Reading an antibody interface with Yersinia general secretion pathway protein C

The starting design is an antibody Fv modelled against general secretion pathway protein C from Yersinia, with these chains: VH: EVQLVESGGGLVQPGGSLRLSCAASGFTLNFYILNWVRQAPGKGLEWVGEIIIAGKKGTTHYAESVKGRFTISRDDSKNSLYLQMNSLKTEDTAVYYCARLGPFDFFDSSNFYNEAPWGQGTTVTVSS VL: DIVMTQTPLSLSVTPGQPASISCKSSQSLVFDDGNSILNWVLQKPGQSPQRLIYEASNRDSGVPDRFSGSGSGTDFTLKISRVEAEDVGVYYCMQEYEELTFGQGTKLEIK

The target sequence, possibly a single domain of the protein, is: MAEEIKNTIFFKRKYKEDDKEIIIEFENILNSPLYTGILKLVGVLEHTDKASSIAILEFKRKQNLYLEGDKIDAITIIKILKDRIIVNENGGYYTLVIL

Co-folded model of the target and the binder:
């Protein structure tokens, strides 16, 4: 467990013993379960500046464009990746993949 | 555009307190290392402390010269960091910068090297 | 703490001539991927610092190609092939291998 955390690379730096909790949190977010609600990820428009990447999401049969930090009801867009996004819904993390 | 803007500097007497703010725009404070760095008049850059952010969790580290007196915190609703400075000393007189470490994004290796902005700084003067 | 030592601390250069700044770290900055986690930062007069070079040798976007970084492990060099008036300021090496530390700075002036 401690050795696995030590071998994980999230920021390219030497982590200390008291960083273990933050490393575990990164892993929990990366391994978040698939989202099964009504929000659908239609596509991603990648940008070299990651904060400018755009998620195309369908909600209640309408498609809109979203940036990291944008909210849709109780859902916050946390991270926009090449082929998926991570959201937070009421304190839980979930992954949406392109279907 | 990715930006950091510091505020809250001013004149304070030794032993006093001051809270600095660092407002982030163009990115969400969710998966970054943010630093406070200071520069005393006519001197070089000196690291003050950091916060390592993973979603809603964060961990902090501080330079020995400020440990126990300075505290870094965040307010996600304002997309901002704070530096609470207590028990201020004359040697704390400096321009204070916040800076985002990059270039690293473990989630997406194709955008591995993000911009590394520094704020414009806010001046703290501790004088009797 | 990782101690960063820069030389020279002051440099006066005729426009169009090269400049070279050395940085040594007290410990290796090589990360598990083989890259050295060493940056070069420029602080122009009256401005905040801005990054020029990351991971020893990679130029940031918008940095002129007359700037180049080299070195690995503990020994690093920043070179400016032809100094221009807008290059004046203080150059710092800094490590991001762990909690940030900075070199003392090298003040570049035009002669």
């Amino acid at each position: 467990m401690a050795e696995e955390i030590k071998n994980t690379i999230f920021f390219k730096r030497k982590y200390k013993e008291d960083d273990k909790e933050i490393i575990i949190e990164f892993e929990n977010i990366l391994n978040s379960p698939l989202y099964t609600g009504i929000l659908k990820l239609v596509g991603v428009l990648e940008h070299t500046d990651k904060a400018s990447s755009i998620a195309i999401l369908e909600f209640k049969r309408k498609q809109n464009l979203y940036l990291e930090g944008d909210k849709i009801d109780a859902i916050t867009i946390i991270k926009i990746l090449k082929d998926r996004i991570i959201v937070n819904e009421n304190g839980g993390y979930y992954t949406l993949v392109i279907l | 555009e990715v930006q950091l803007v510091e505020s809250g500097g001013g004149l304070v007497q030794p032993g006093g307190s001051l809270r600095l703010s660092c407002a982030a725009s163009g990115f969400t404070l969710n998966f970054y290392i943010l630093n406070w760095v200071r520069q005393a008049p006519g001197k070089g850059l000196e690291w003050v402390g950091e916060i390592i952010i993973a979603g809603k969790k964060g961990t902090t580290h501080y330079a020995e010269s400020v440990k126990g007196r300075f505290t870094i915190s965040r307010d996600d609703s304002k997309n901002s960091l704070y530096l609470q400075m207590n028990s201020l000393k004359t040697e704390d007189t400096a321009v204070y910068y916040c800076a985002r470490l990059g270039p690293f994004d473990f989630f997406d290796s194709s955008n591995f090297y993000n911009e590394a902005p520094w704020g414009q700084g806010t001046t703290v003067t501790v004088s009797s | 703490d990782i101690v960063m030592t820069q030389t020279p601390l002051s440099l006066s250069v005729t426009p169009g001539q090269p400049a070279s700044i050395s940085c040594k770290s007290s410990q290796s900055l090589v990360f598990d991927d083989g890259n050295s986690i060493l940056n070069w930062v420029l602080q122009k007069p009256g401005q905040s610092p801005q990054r020029l070079i990351y991971e020893a040798s990679n130029r940031d976007s918008g940095v002129p190609d007359r700037f180049s970084g080299s070195g690995s492990g503990t020994d690093f060099t920043l070179k400016i092939s032809r100094v221009e008036a807008e290059d004046v300021g203080v150059y710092y090496c800094m490590q991001e291998y762990e909690e940030l530390t900075f070199g003392q700075g090298t003040k570049l002036e035009i002669k």

Every structure and binding effect described here is predicted by computation, not measured. Numbering is sequential along each chain. Antibody residues carry a VH or VL label, and unlabelled residues belong to the target.

At the start, VH F31 lies against F26, I29 and I78, while VH F104, VH F106 and VH F107 in CDR-H3 cover hydrophobic residues including F10, F11 and L30. Salt bridges join VH E50 to R13, VH D105 to K79 and VL E55 to K12. Each mutant is compared with the baseline, the best design so far.

What does VL F31Y + VL Y97F do? It is computed to be neutral, so the baseline stays. VL Y31 adds I9 to its contacts with K12 and R13. VL F97 reaches R13 and keeps its backbone hydrogen bond to K14, which needs no side-chain hydroxyl. CDR-H3 meanwhile loses contacts with K50 and K12.

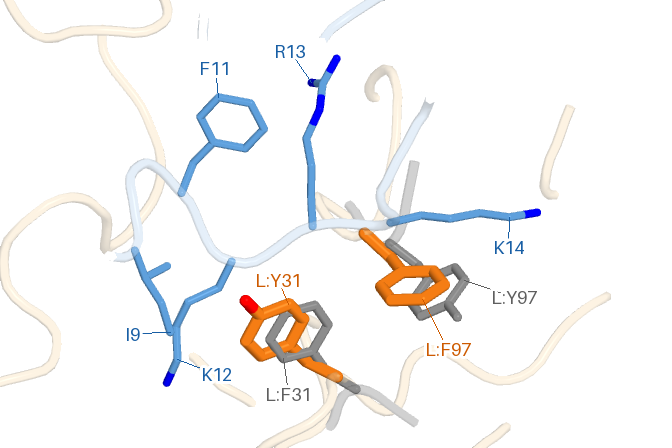
VL F31Y + VL Y97F near I9, K12, R13 and K14, with old side chains gray, new ones orange and target residues blue. Throughout, dashed lines are the polar contacts of just the one model drawn; a bond that most other predictions lack is treated as absent in the text.

How does VH D108L + VH F112L fare? The computed effect is neutral, and neither change is kept. Leucine at VH 108 removes a negative charge near E46 but also sacrifices a salt bridge to K50, effects that may cancel. VH L112 leaves K12 and only grazes H47.

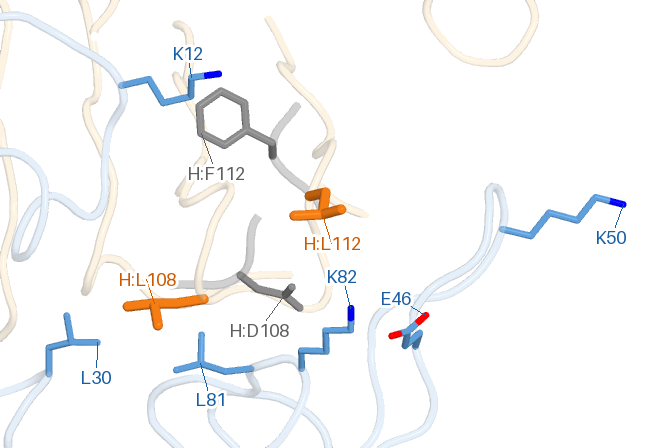
VH D108L + VH F112L with target residues K12, E46 and K50.

What follows from VH F104L + VH N111S + VL D33Y? This mutant is computed to be level with the baseline and is set aside. VH 104 trades F10 and F11 for Y15 and F26, and the shorter VH S111 scarcely reaches K50. VL 33 exchanges its K12 salt bridge for contact with F10.

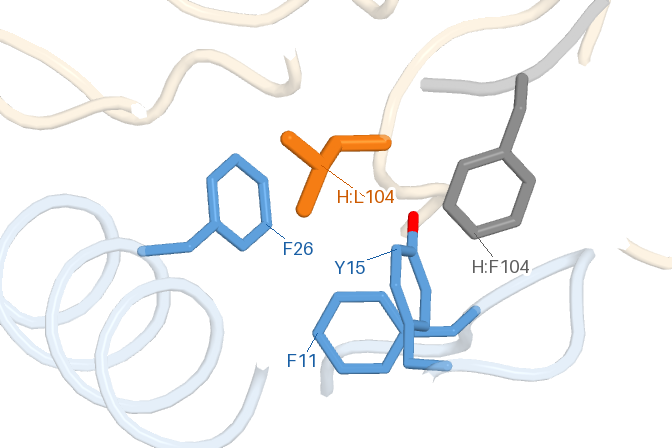
VH F104L among F11, Y15 and F26.

What happens with VH G58S + VH D108G? The pair is computed to be favorable and becomes the baseline. VH 58 only brushes I22 before and after. VH G108 gives up both the repulsion from E46 and the bridge to K50, while its loop neighbors gain contacts with L81 and R84. Leucine removed the same charge without a net gain, so glycine's smallness or flexibility may matter, though neither change is isolated.

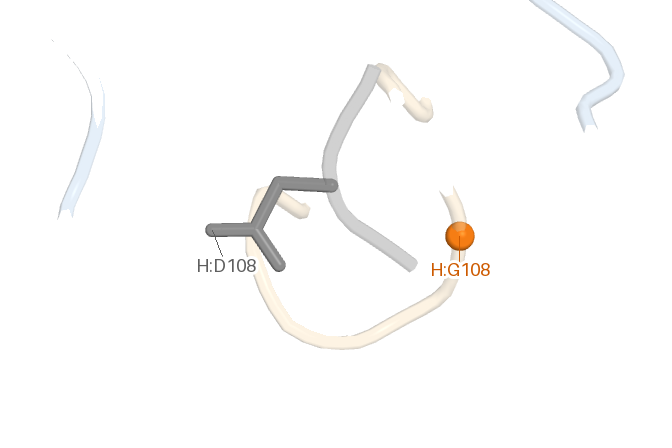
VH D108G, with no target residue near enough to draw.

Where does VH F106L + VL F31D + VL D32E lead? It is computed to be favorable, and all three changes carry forward. The pose shifts. VH 106 leaves L81 and I86 to nestle against I9, F10 and F26, forming a backbone hydrogen bond with I9. In CDR-L1, VL D31 retains only K12, and the longer VL E32 reaches F11. Branched leucine may fit this hydrophobic patch better than a ring, but the credit belongs to the set.

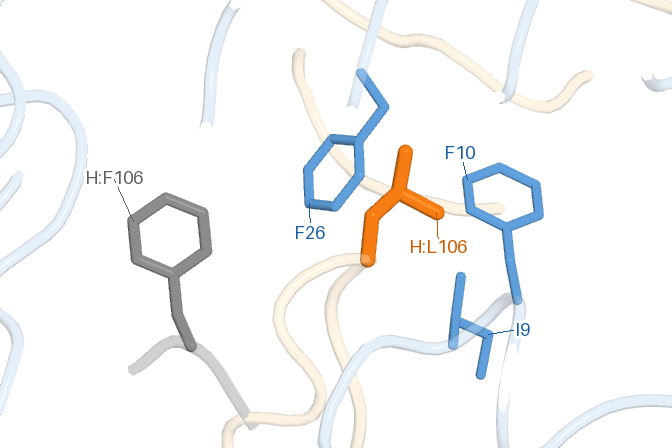
VH F106L beside I9, F10 and F26.

What is the effect of VH L106H + VH S110R? It is computed to be strongly unfavorable and is dropped. In a shifted pose, VH H106 hydrogen-bonds to the backbone of N7 and I9, but both it and VH F107 lose F26. VH 110 still hardly meets H47. The polar contacts seem a poor substitute for hydrophobic burial.

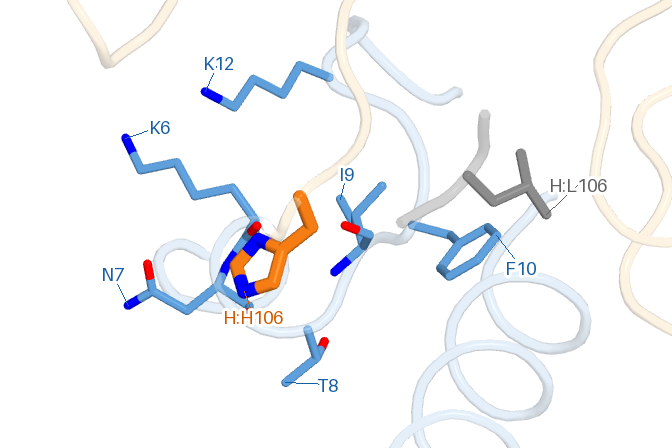
VH L106H near N7, I9 and F10.

Does VH G55F + VL Y97Q alter the prediction? The result is computed to be neutral, leaving the baseline in place. The new ring in CDR-H2 rests on I78, N88 and Y93, but VH F31 loses Y93 and VH A54 loses F26, perhaps offsetting the gain. VL Q97 preserves the K14 contacts without an aromatic ring.

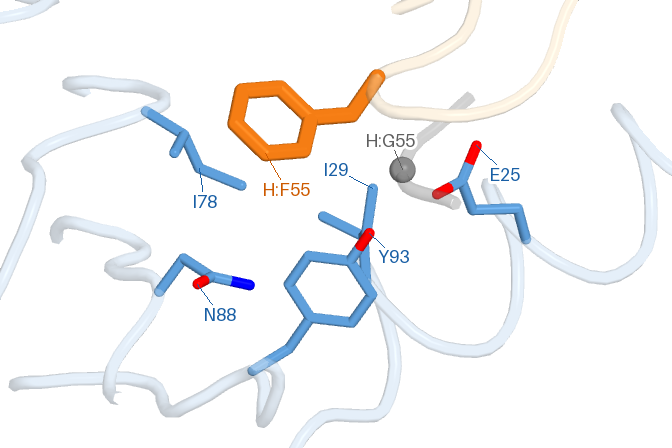
VH G55F with E25, I78, N88 and Y93.

How does VH L106F + VH N111D + VL E32D compare? It is computed to be unfavorable and is discarded. The pose moves, and VH F106 abandons I9, F10 and F26 for K79, L81 and I86. The shorter VL D32 loses F11, and VH D111 finds no lasting partner. Two changes undo earlier ones, which supports the value of VH L106 and VL E32 without separating them.

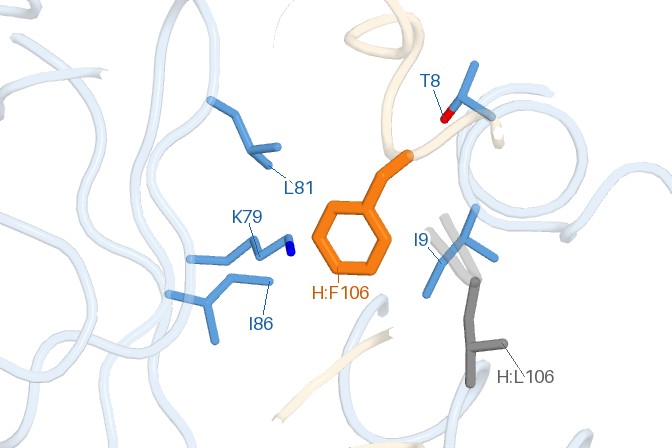
VH L106F near I9, K79, L81 and I86.

What about VH G108F + VH F112Y? The computed outcome is unfavorable, so the baseline stands. Where glycine only skimmed N7, T8 and I9, VH F108 lies against K50, K79 and L81. However, VH 112 loses S52, and VH S109 loses its hydrogen bond to K79. The added bulk may disturb the loop.

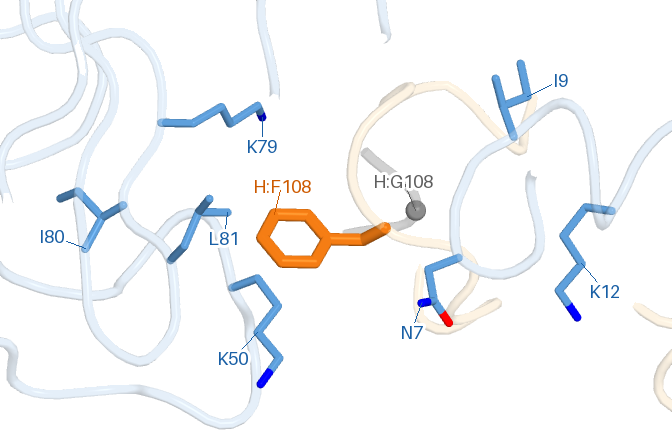
VH G108F with K50, K79 and L81.

What comes of VH E50D + VH S58G + VH L106H? This mutant is computed to be strongly unfavorable and is not kept. The shorter acid at VH 50 loses the R13 salt bridge, and VH 58 remains marginal. As the pose shifts, histidine at VH 106 makes only glancing contacts in place of leucine's packing and backbone bond. Either loss could contribute.

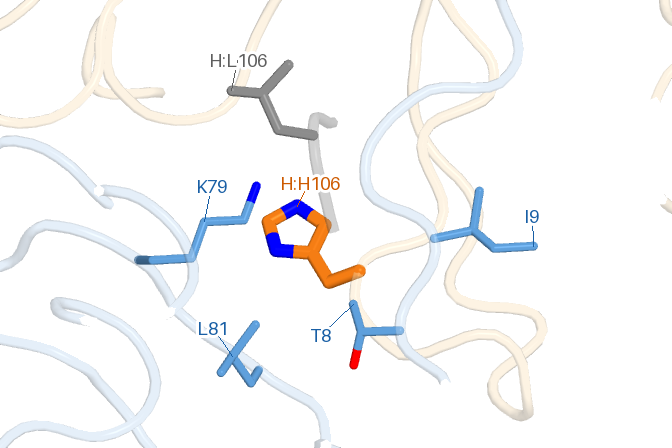
VH L106H near T8, I9 and K79.

What does VH T59R + VL Y97W bring? It is computed to make no real difference, and the baseline remains. VH R59 keeps I22 and adds salt bridges to D18 and D19, while VL W97 spreads from K14 onto K12 and R13. Yet VL D31 loses K12 and VL E32 loses F11, a possible counterweight.

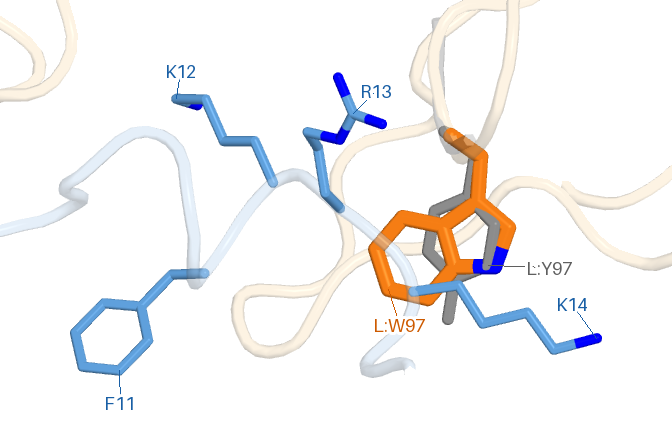
VL Y97W alongside F11, K12, R13 and K14.

How does the design respond to VH F31Y + VH D105E + VH L106F? The set is computed to be strongly unfavorable and is rejected. VH Y31 keeps its neighbors and adds a hydrogen bond to Y93. VH E105 switches its salt bridge from K79 to K12. In the altered pose, VH F106 contacts only K79, so departure from the I9, F10 and F26 patch is again a plausible cause.

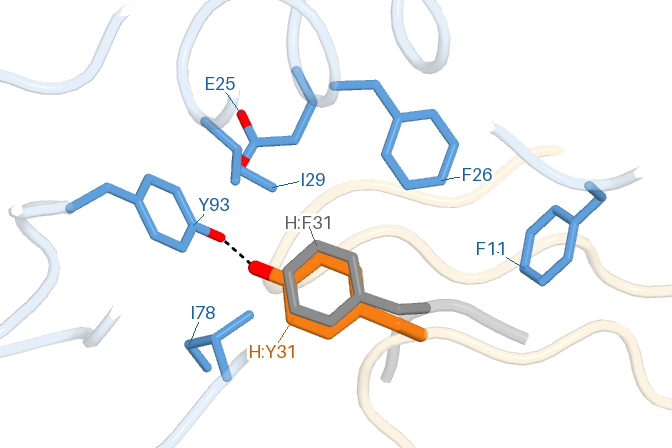
VH F31Y among F26, I29, I78 and Y93.

What results from VH K57Y + VH F112E? It is computed to be unfavorable, and the baseline holds. VH 57 rests on E25 either way, whereas VH E112 loses S52. Elsewhere, the VH L106 backbone bond to I9 and the VL E32 contact with F11 disappear, suggesting an indirect cost.

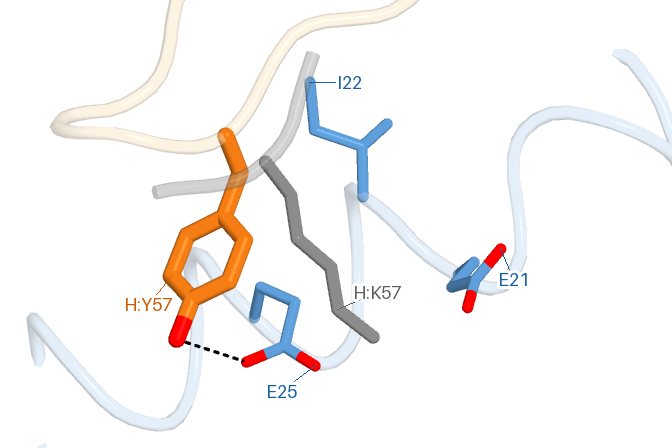
VH K57Y beside E21, I22 and E25.

How does VH G108P + VL E32D turn out? The pair is computed to be unfavorable and is left behind. VH 108 makes little contact in either form, but the pose shifts, VH L106 loses I9 and VL 32 loses F11. Proline may forbid a backbone shape that glycine allows, and aspartate may be too short.

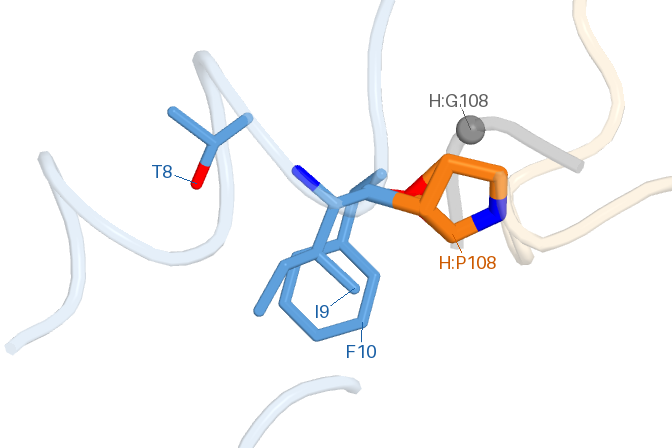
VH G108P near T8, I9 and F10.

What does VL I37V + VL E98D do? It is computed to be favorable and becomes the baseline. VL D98 in CDR-L3 keeps the K14 salt bridge and now also lies against that lysine. VL V37 just brushes K12, where isoleucine had no stable contact. VL E32 gains a backbone hydrogen bond with F11, though VL E99 loses K16. The shorter side chains may let VL settle more closely.

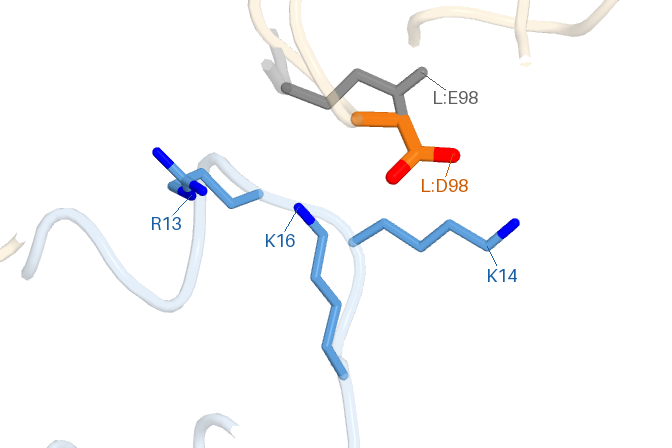
VL E98D with R13, K14 and K16.

What follows from VH K57R + VL D31Y + VL D98Q? The computed effect is strongly unfavorable, so none is kept. VH R57 adds a salt bridge to E21, and VL Y31 extends to T8 and R13. But uncharged VL Q98 forfeits the K14 bridge, and the shifted pose separates VH L106 from I9. These losses apparently outweigh the additions.

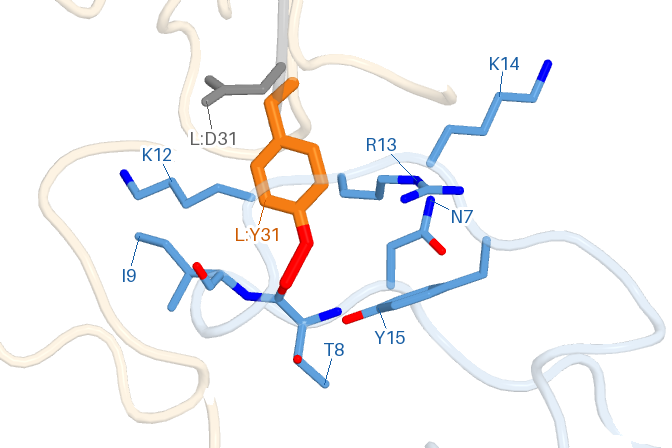
VL D31Y near T8, K12 and R13.

Where does VH K56H + VL Y97D leave the design? It is computed to be unfavorable, and the baseline is retained. VH 56 stays peripheral. VL D97 keeps the backbone bond and forms a salt bridge to K14, but loses R13, while VL D98 loses its own K14 bridge. The adjacent acids may compete for one lysine.

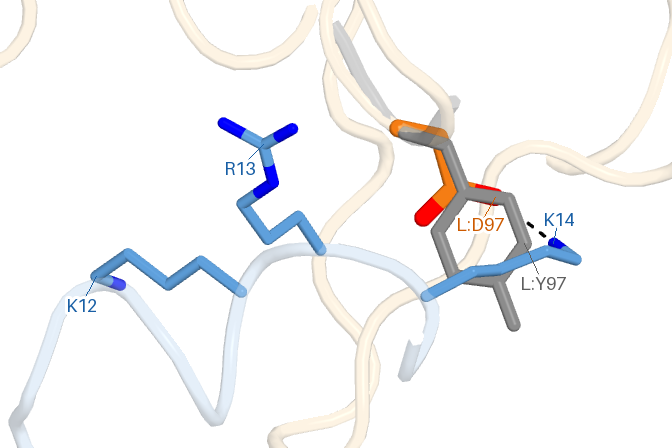
VL Y97D beside K12, R13 and K14.

How does VH A54M + VH F104V + VH F112K fare? It is computed to be strongly unfavorable and is dropped. VH M54 adds F10, E25 and I29 to alanine's contacts with I22 and F26, while VH F31 and VH L106 both lose F26, as though crowded out. VH V104 also loses K12, and VH K112 has no steady partner, so the cause may be shared.

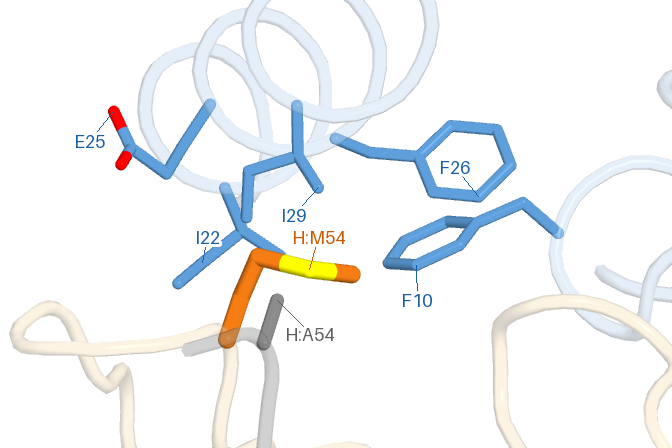
VH A54M among F10, I22, E25, F26 and I29.

The best design overall carries VH G58S + VH F106L + VH D108G + VL F31D + VL D32E + VL I37V + VL E98D. It is computed to be far more favorable than the start, with a confidently predicted interface. Its chains are: VH: EVQLVESGGGLVQPGGSLRLSCAASGFTLNFYILNWVRQAPGKGLEWVGEIIIAGKKSTTHYAESVKGRFTISRDDSKNSLYLQMNSLKTEDTAVYYCARLGPFDLFGSSNFYNEAPWGQGTTVTVSS VL: DIVMTQTPLSLSVTPGQPASISCKSSQSLVDEDGNSVLNWVLQKPGQSPQRLIYEASNRDSGVPDRFSGSGSGTDFTLKISRVEAEDVGVYYCMQEYDELTFGQGTKLEIK

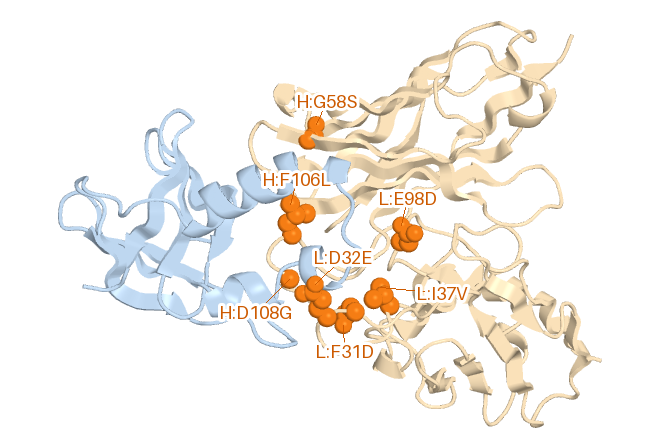
The final complex, with the target pale blue, the antibody pale orange and side chains that differ from the start as orange spheres.

The predictions favor a hydrophobic center: leucine at VH 106 against I9, F10 and F26, with phenylalanines at VH 31 and VH 107 sharing F26 and reaching I78 and I86, respectively. Small residues at VH 54 and VH 108 appear to leave room for this arrangement. Around it, they favor acids matched to the target's bases: VH E50 with R13, VH D105 with K79, VL E55 with K12 and VL D98 with K14. Glutamate at VL 32 reaches F11, and VL 97 holds its K14 backbone bond with several uncharged side chains.

Because the changes came in groups, the cautions are inferences. The predictions argue against histidine or phenylalanine at VH 106, a ring at VH 108, shorter acids at VH 50 or VL 32, removing the charge at VL 98, and added bulk that gains contacts by displacing those with I9 and F26.